Student: The target is the sulfur carrier subunit of molybdopterin synthase from Cerasicoccus, possibly just one domain of it, and the binder is an antibody Fv.

Target: MKSVTMLYFAQLSAQAGCAEERWETDVSSLQELFAELKQQHTWTLSLNKVRFARNDAFCAADESFDDGDVLAIMPPMSGG

Starting heavy (HC) and light (LC) variable domains, each numbered sequentially: VH: QVQLLESGAVLARPGTSVKISCKASGFLKKHFYIHWVKQRPGQGLEWIGGNDSQTNKIMYDPKFQGRVTITADTSTSTVFMELSSLRSEDTAVYYCARVILGIFMYWGQGTLVTVSS VL: DIQMTQSPSSLSASVGDRVTITCKASQDIDNDLSWYQQKPEKAPKSLIYYADILEDGVPSRFSGSGSGTDYTLTISSLQPEDFATYYCLQTITYPPTFGGGTKVEIK

Modelled complex:
């Protein structure tokens, strides 16, 4: 069981009802974590539309994460 | 909710030092990245320095290096900025801001420092 | 250092007008550009980050666009509460550098 801090931006924050929350999970990758969060917060964005960051650095969706990490999910950038 | 509360306004004489604080609520202690921004009366915004999230080193604009010291007490989520050898052009409002992925997301209310003889 | 050239330095417009503010970077900043609104005697407020993502709670009349060195903030229908100074900021390299600001005055 890992405990992480989640940071949400723009509509993801609005739909979650918070910009920051603690989250406990047993999954190993960011893409699996996204599936949990999407179900809980009823987000409409698909996985391929969001960007992930781990400890203030952008990272890939298949990256693993550790207990105590700070993880961010950002909606798409039009130029990218 | 994230709030940054800065210390009160300061009236100082030239040649002295000032130390202002920025206390955060709701932050994670080990991922606490505060940067400082100067604004002279009627002027624009100017970056001073801040804690770089990738290196954990304090970075300074060269114009302020040598006179500014930024320190942090992560146990209380408080960051300090000390400016020494004060001059008249240091009269300004000093903002702290929490920076997340390069975004100056949350700002303190500003601390007015007035330097007069 | 990356220089951010913001224009115009000031403008005066009527309620309902379309307002366009530009920032030009001295080199490619790869959309690491944010926009801030500052009202008199208040701290700056985040409006837009990564060129075109609106911060939660920012009215949809605000939009951002651009890439490379050229970036634009647009207010599609100016409202009285939009009287403020607007700043762009690049954060791709140290030191972070602000544009000079654009003061928007309502006629």
């Amino acid at each position: 069981m890992k405990s992480v801090t989640m940071l949400y931006f723009a509509q993801l924050s609005a739909q979650a009802g918070c910009a920051e929350e603690r989250w406990e999970t047993d999954v190993s990758s960011l893409q699996e974590l996204f599936a949990e969060l999407k179900q809980q917060h009823t987000w409409t964005l698909s996985l391929n539309k969001v960007r992930f960051a781990r400890n203030d650095a952008f990272c890939a969706a298949d990256e693993s994460f550790d207990d105590g990490d700070v993880l961010a999910i950002m909606p798409p950038m039009s130029g990218g | 909710q994230v709030q940054l509360l800065e210390s009160g306004a300061v009236l100082a004489r030239p040649g002295t030092s000032v130390k202002i604080s920025c206390k955060a609520s709701g932050f994670l202690k080990k991922h606490f990245y505060i940067h400082w921004v100067k604004q002279r009366p009627g002027q624009g915004l100017e970056w001073i320095g801040g804690n770089d999230s990738q290196t954990n080193k304090i970075m300074y604009d060269p114009k302020f290096q040598g006179r500014v010291t930024i320190t942090a007490d992560t146990s209380t989520s408080t960051v300090f900025m000390e400016l020494s050898s004060l001059r008249s052009e240091d009269t300004a409002v000093y903002y702290c801001a929490r920076v997340i992925l390069g975004i100056f997301m949350y700002w303190g209310q500003g601390t007015l420092v007035t330097v007069s003889s | 250092d990356i220089q951010m050239t913001q224009s115009p330095s000031s403008l005066s417009a009527s309620v309902g007008d379309r307002v366009t503010i530009t920032c030009k970077a001295s080199q490619d900043i790869d959309n690491d550009l944010s926009w801030y609104q500052q009202k008199p005697e208040k701290a700056p407020k985040s409006l837009i980050y990564y060129a075109d993502i609106l911060e939660d709670g920012v009215p949809s009349r605000f939009s951002g666009s651009g890439s490379g060195t050229d970036y634009t903030l647009t207010i599609s229908s100016l409202q009285p509460e939009d009287f403020a100074t607007y700043y762009c900021l690049q954060t791709i390299t140290y030191p972070p550098t602000f544009g000079g600001g654009t003061k928007v005055e309502i006629k």

Where is the site?

Tutor: It spans target strands bearing Phe9, Glu20 and Met74, the loop around Asp56, and the tail around Met77. All structures and binding effects here are estimates from modeling, untested by experiment.

Student: What does HC Leu28→Lys + LC Tyr50→Ile do? The leucine touches target Thr5, and the tyrosine lies against target Phe58, Met74 and Met77.

Tutor: Predicted binding is much weaker, and no reliable pose emerges. Isoleucine may cover that hydrophobic patch less well than a ring, but either substitution could be responsible.

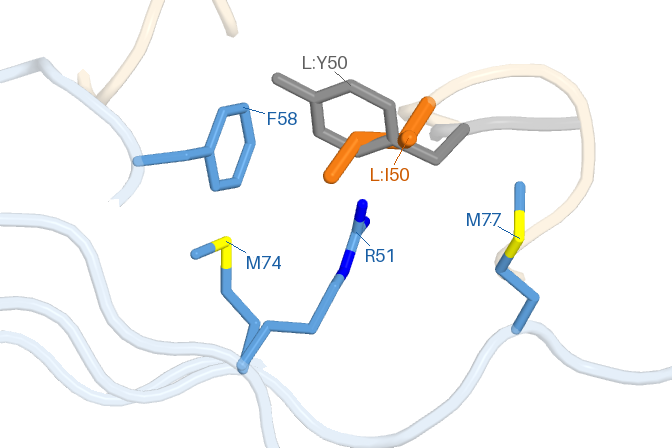
LC Tyr50→Ile near target Phe58, Met74 and Met77, with the old side chain gray, the new one orange and target residues blue. The close-ups each come from a single predicted structure, whose polar contacts are dashed; the discussion ignores those that don't recur across predictions.

Student: And HC Gln54→Ile? This CDR-H2 glutamine hydrogen-bonds to the backbone of target Asp56.

Tutor: It comes out far behind in the prediction, with its placement uncertain. Isoleucine's side chain cannot hydrogen-bond, which probably costs an anchor.

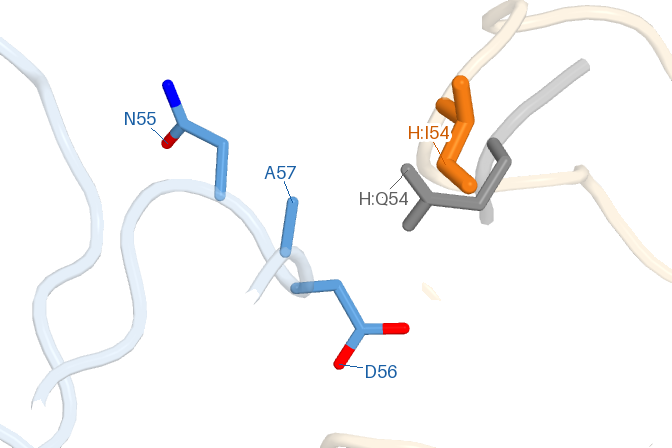
HC Gln54→Ile beside target Asn55, Asp56 and Ala57.

Student: What about HC Ser53→Arg + LC Ile53→Asp? The serine hydrogen-bonds to target Asp56, and the isoleucine contacts target Met74, Pro76 and Met77.

Tutor: This variant is expected to be a much weaker binder and has no dependable pose. Arginine may be too bulky, and aspartate puts charge against nonpolar residues, but their effects cannot be separated.

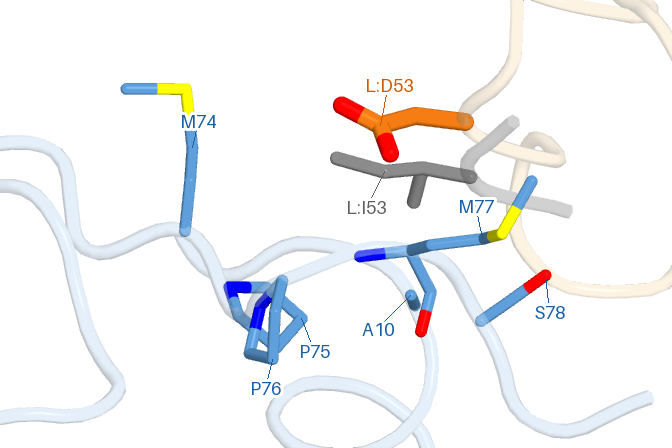
LC Ile53→Asp with target Met74, Pro75, Pro76 and Met77.

Student: HC His31 hydrogen-bonds to target Asn55 and touches target Val70. How does His31→Leu fare?

Tutor: Predicted binding is weaker. Leucine finds no lasting contact, while HC Leu28 picks up target Glu20 and Glu21. Those gains apparently fail to compensate for the histidine.

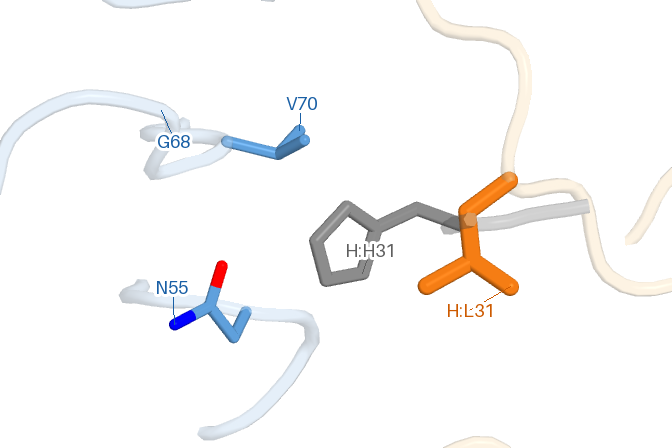
HC His31→Leu near target Asn55, Gly68 and Val70.

Student: What of HC Gln54→Phe, replacing the partner of target Asp56's backbone?

Tutor: It falls far behind in the prediction, without a trustworthy pose. Both a branched and an aromatic hydrophobe fare poorly here, suggesting that the hydrogen bond matters.

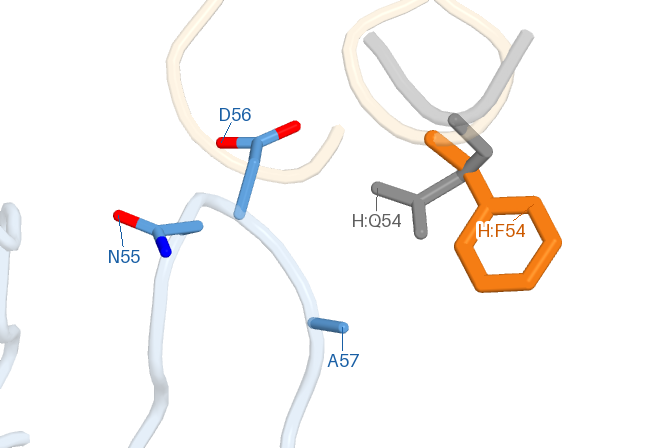
HC Gln54→Phe near target Asn55, Asp56 and Ala57, with the variant overlaid on the earlier pose.

Student: And HC Ser53→Phe alone, where serine nestles against target Asp56 and hydrogen-bonds to it?

Tutor: Predicted binding is far weaker, and the pose is unresolved. Phenylalanine removes the hydroxyl and adds bulk, so this position probably needs something small and polar.

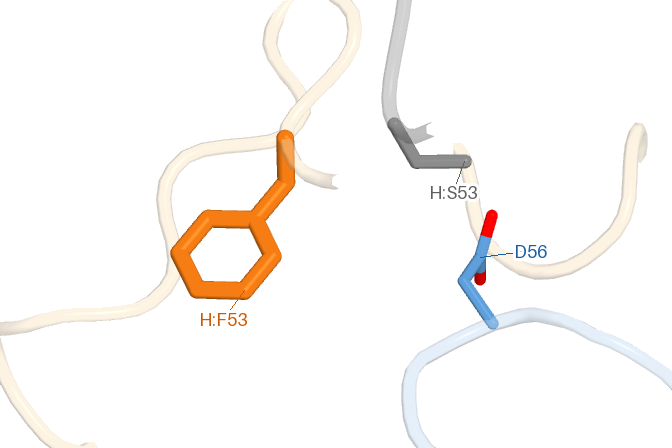
HC Ser53→Phe beside target Asp56, with the variant overlaid on the earlier pose.

Student: HC Lys30 only grazes target Gly68. What happens with Lys30→Leu?

Tutor: It is expected to be a weaker binder. Leucine makes no steady contact, and HC His31 loses target Asn55, although HC Leu28 gains target Glu20 and HC Gln54 bonds to Asn55's backbone. The cost may be indirect, through rearrangement of CDR-H1.

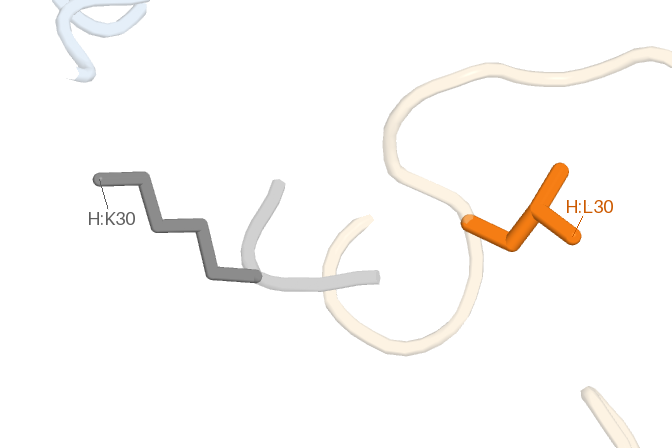
HC Lys30→Leu, with the old binder overlaid on the new pose and no target residue close enough to draw.

Student: How about HC Leu101→Ala in CDR-H3? Leucine contacts target Phe9, Ala53, Asp56 and Phe58, and its backbone hydrogen-bonds to Asp56.

Tutor: The prediction puts it far behind, with no convincing pose. Alanine could still offer the backbone bond, so the loss probably lies in leaving a hydrophobic hollow unfilled.

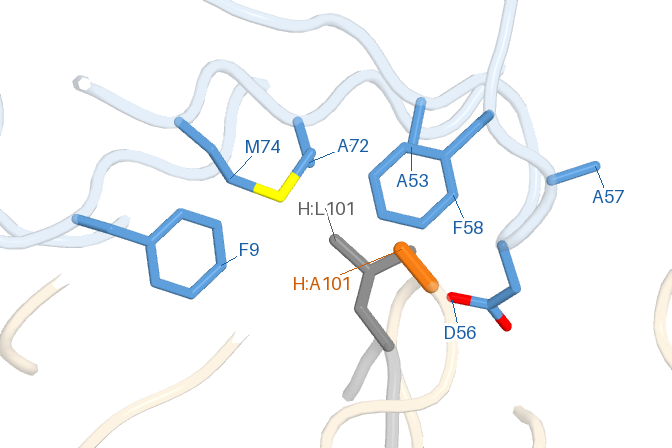
HC Leu101→Ala among target Phe9, Ala53, Asp56 and Phe58.

Student: LC Asp56 rests against target Ala10 and Ala14. What does Asp56→Lys do?

Tutor: Predicted binding is weaker. Lysine touches target Ser13 and Ala14 instead, and LC Ile53 loses target Met74. The longer, oppositely charged side chain may unsettle CDR-L2.

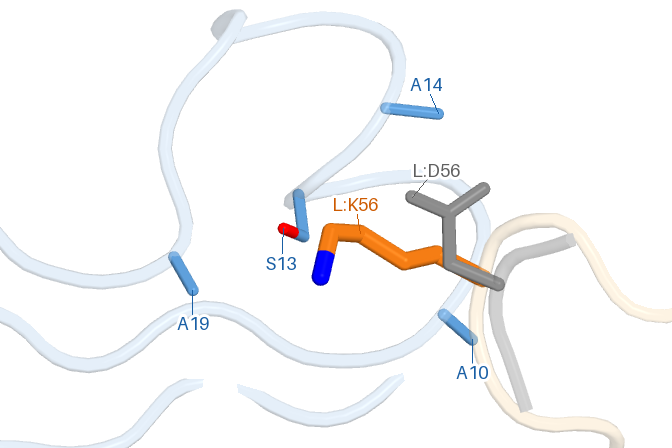
LC Asp56→Lys near target Ala10, Ser13 and Ala14.

Student: And HC Lys29→Ala, where lysine has no steady contact?

Tutor: It comes out ahead in the prediction and becomes the working design. Alanine touches target Val70, and HC Leu28 gains target Glu21 plus packing and a backbone hydrogen bond with Glu20. HC His31 loses target Asn55 and Val70. A small residue may let the loop settle better, though His31→Leu makes a similar trade and falls behind, so contacts alone don't explain it.

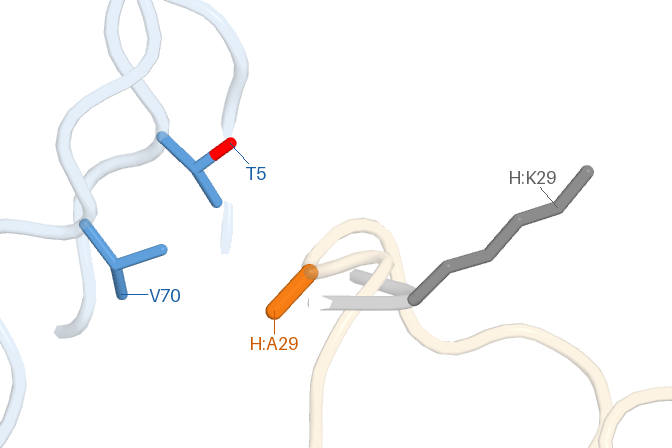
HC Lys29→Ala near target Thr5 and Val70, with the old binder overlaid on the new pose.

Student: With HC Leu28 now against target Glu20 and Glu21, what does Leu28→Val do?

Tutor: This variant is expected to be a stronger binder, so it is the new working design. Valine keeps those contacts, including the backbone bond, and adds target Thr5, while LC Ile53 loses target Pro75. A compact, β-branched residue may fit this strand better.

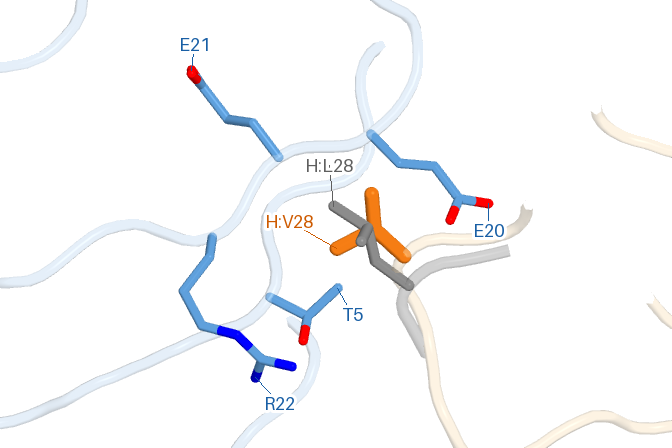
HC Leu28→Val with target Thr5, Glu20, Glu21 and Arg22.

Student: What about HC Ala29→Leu + LC Asp52→Asn? In the working design, the alanine's backbone bonds to target Glu20, and the aspartate bonds to target Ser78's backbone.

Tutor: Predicted binding is much weaker. Asparagine keeps the Ser78 contacts, but leucine holds none, and HC Val28 loses target Glu20 and Glu21. HC Phe32 gains target Leu7 and Val70, and HC Ile100 also reaches Leu7. Bulk at HC position 29 is the likelier culprit, though it isn't isolated.

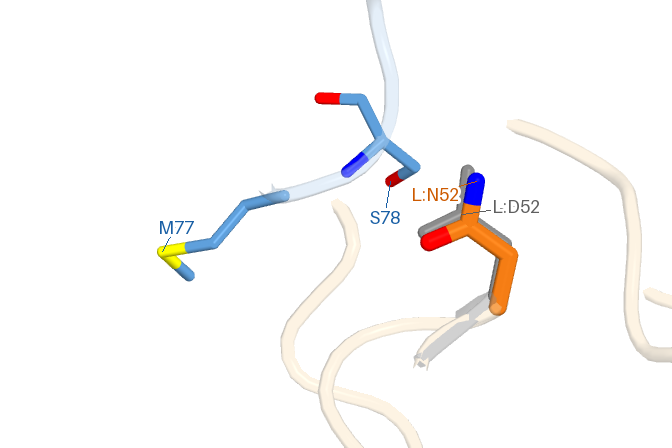
LC Asp52→Asn beside target Met77 and Ser78.

Student: And HC Ile100→His + HC Leu101→Ile? Both original residues touch target Phe9, and the leucine also meets target Ala53, Asp56 and Phe58.

Tutor: The pair comes out far behind in the prediction. Histidine contacts target Leu7 instead of Phe9. The new isoleucine keeps the backbone bond but trades target Ala53 for Met74, which LC Ile53 loses. Added polarity or altered branching could each spoil the fit around Phe9.

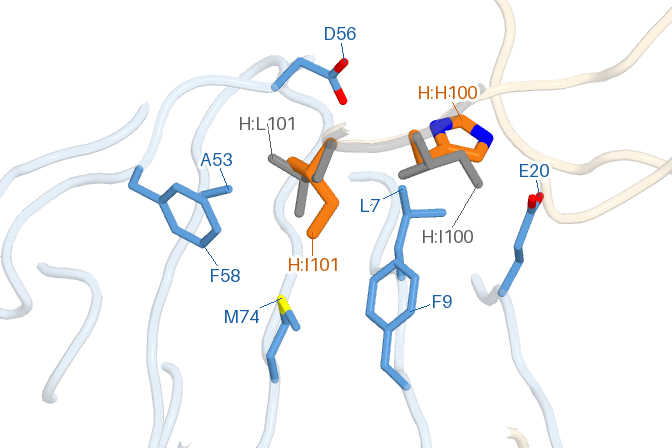
HC Ile100→His + HC Leu101→Ile near target Leu7, Phe9, Ala53, Phe58 and Met74.

Student: LC Asp30 makes no lasting target contact. How does Asp30→Ser fare?

Tutor: Predicted binding is essentially unchanged, and the working design keeps aspartate. Serine makes no steady contact either, which probably explains the indifference.

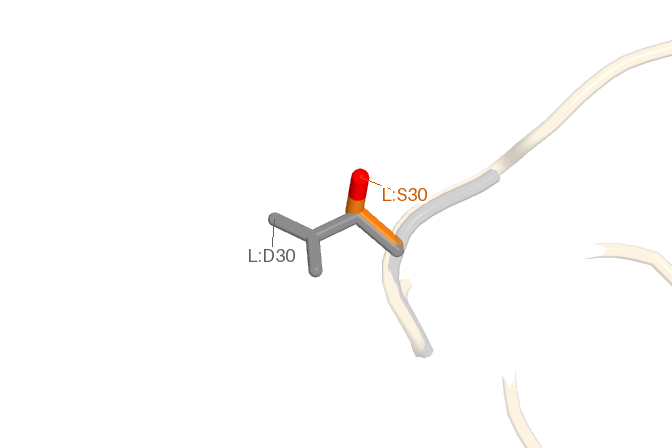
LC Asp30→Ser, with no target residue close enough to draw.

Student: What about HC Phe32→Ile + LC Asn31→Ile? Neither original residue touches the target steadily.

Tutor: This variant comes out ahead in the prediction and becomes the working design. LC Ile31 meets target Met77, while HC Ile32 makes no stable contact. Nonpolar packing against methionine is a plausible reason, but neither substitution can be credited alone.

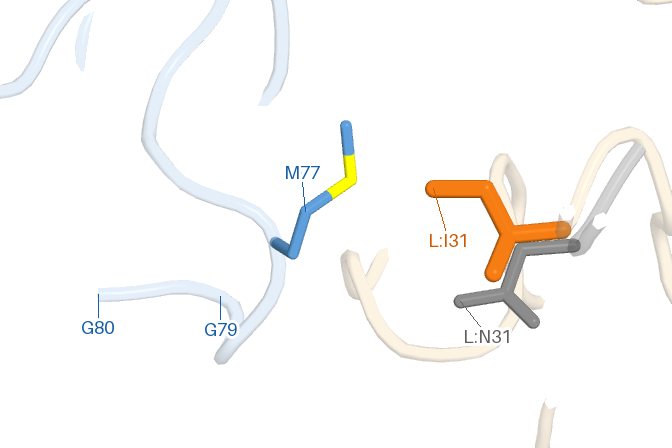
LC Asn31→Ile near target Met77, Gly79 and Gly80.

Student: Which design is best overall?

Tutor: The one carrying HC Leu28→Val + HC Lys29→Ala + HC Phe32→Ile + LC Asn31→Ile. It is expected to be a much stronger binder than the start, and its interface is modeled with confidence.

Final sequences: VH: QVQLLESGAVLARPGTSVKISCKASGFVAKHIYIHWVKQRPGQGLEWIGGNDSQTNKIMYDPKFQGRVTITADTSTSTVFMELSSLRSEDTAVYYCARVILGIFMYWGQGTLVTVSS VL: DIQMTQSPSSLSASVGDRVTITCKASQDIDIDLSWYQQKPEKAPKSLIYYADILEDGVPSRFSGSGSGTDYTLTISSLQPEDFATYYCLQTITYPPTFGGGTKVEIK

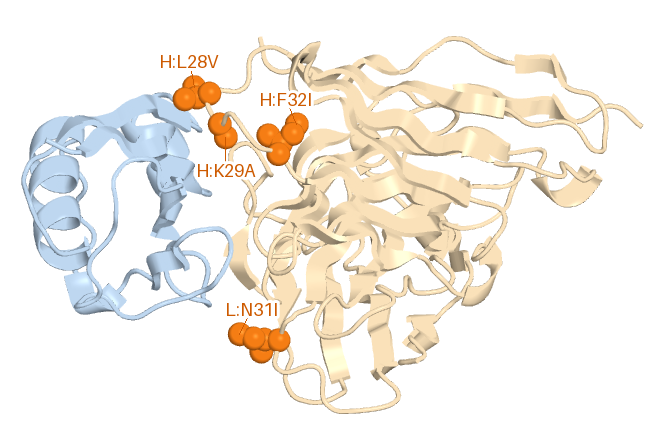
The final complex, with the target pale blue, the binder pale orange and side chains that differ from the start as orange spheres.

Student: So what does this target want from a binder?

Tutor: The predictions favor a hydrophobic center, with HC Ile100, Leu101, Ile103 and Met105 and LC Tyr49 around target Phe9, and leucine at HC 101 reaching target Ala53 and Phe58. They also favor nonpolar cover from LC Tyr50, Ile53 and possibly Ile31 over target Met74 and Met77, though that evidence comes from paired substitutions.

At target Asp56, they favor hydrogen-bonding side chains: the small HC Ser53 and HC Gln54. At target Glu20, compact HC Val28 and Ala29 offer backbone bonds, alongside a salt bridge from HC Arg98.

They argue against hydrophobes at HC 53 or 54, shrinking HC Leu101, long side chains at HC 29, leucine at HC 30 or 31, and lysine at LC 56.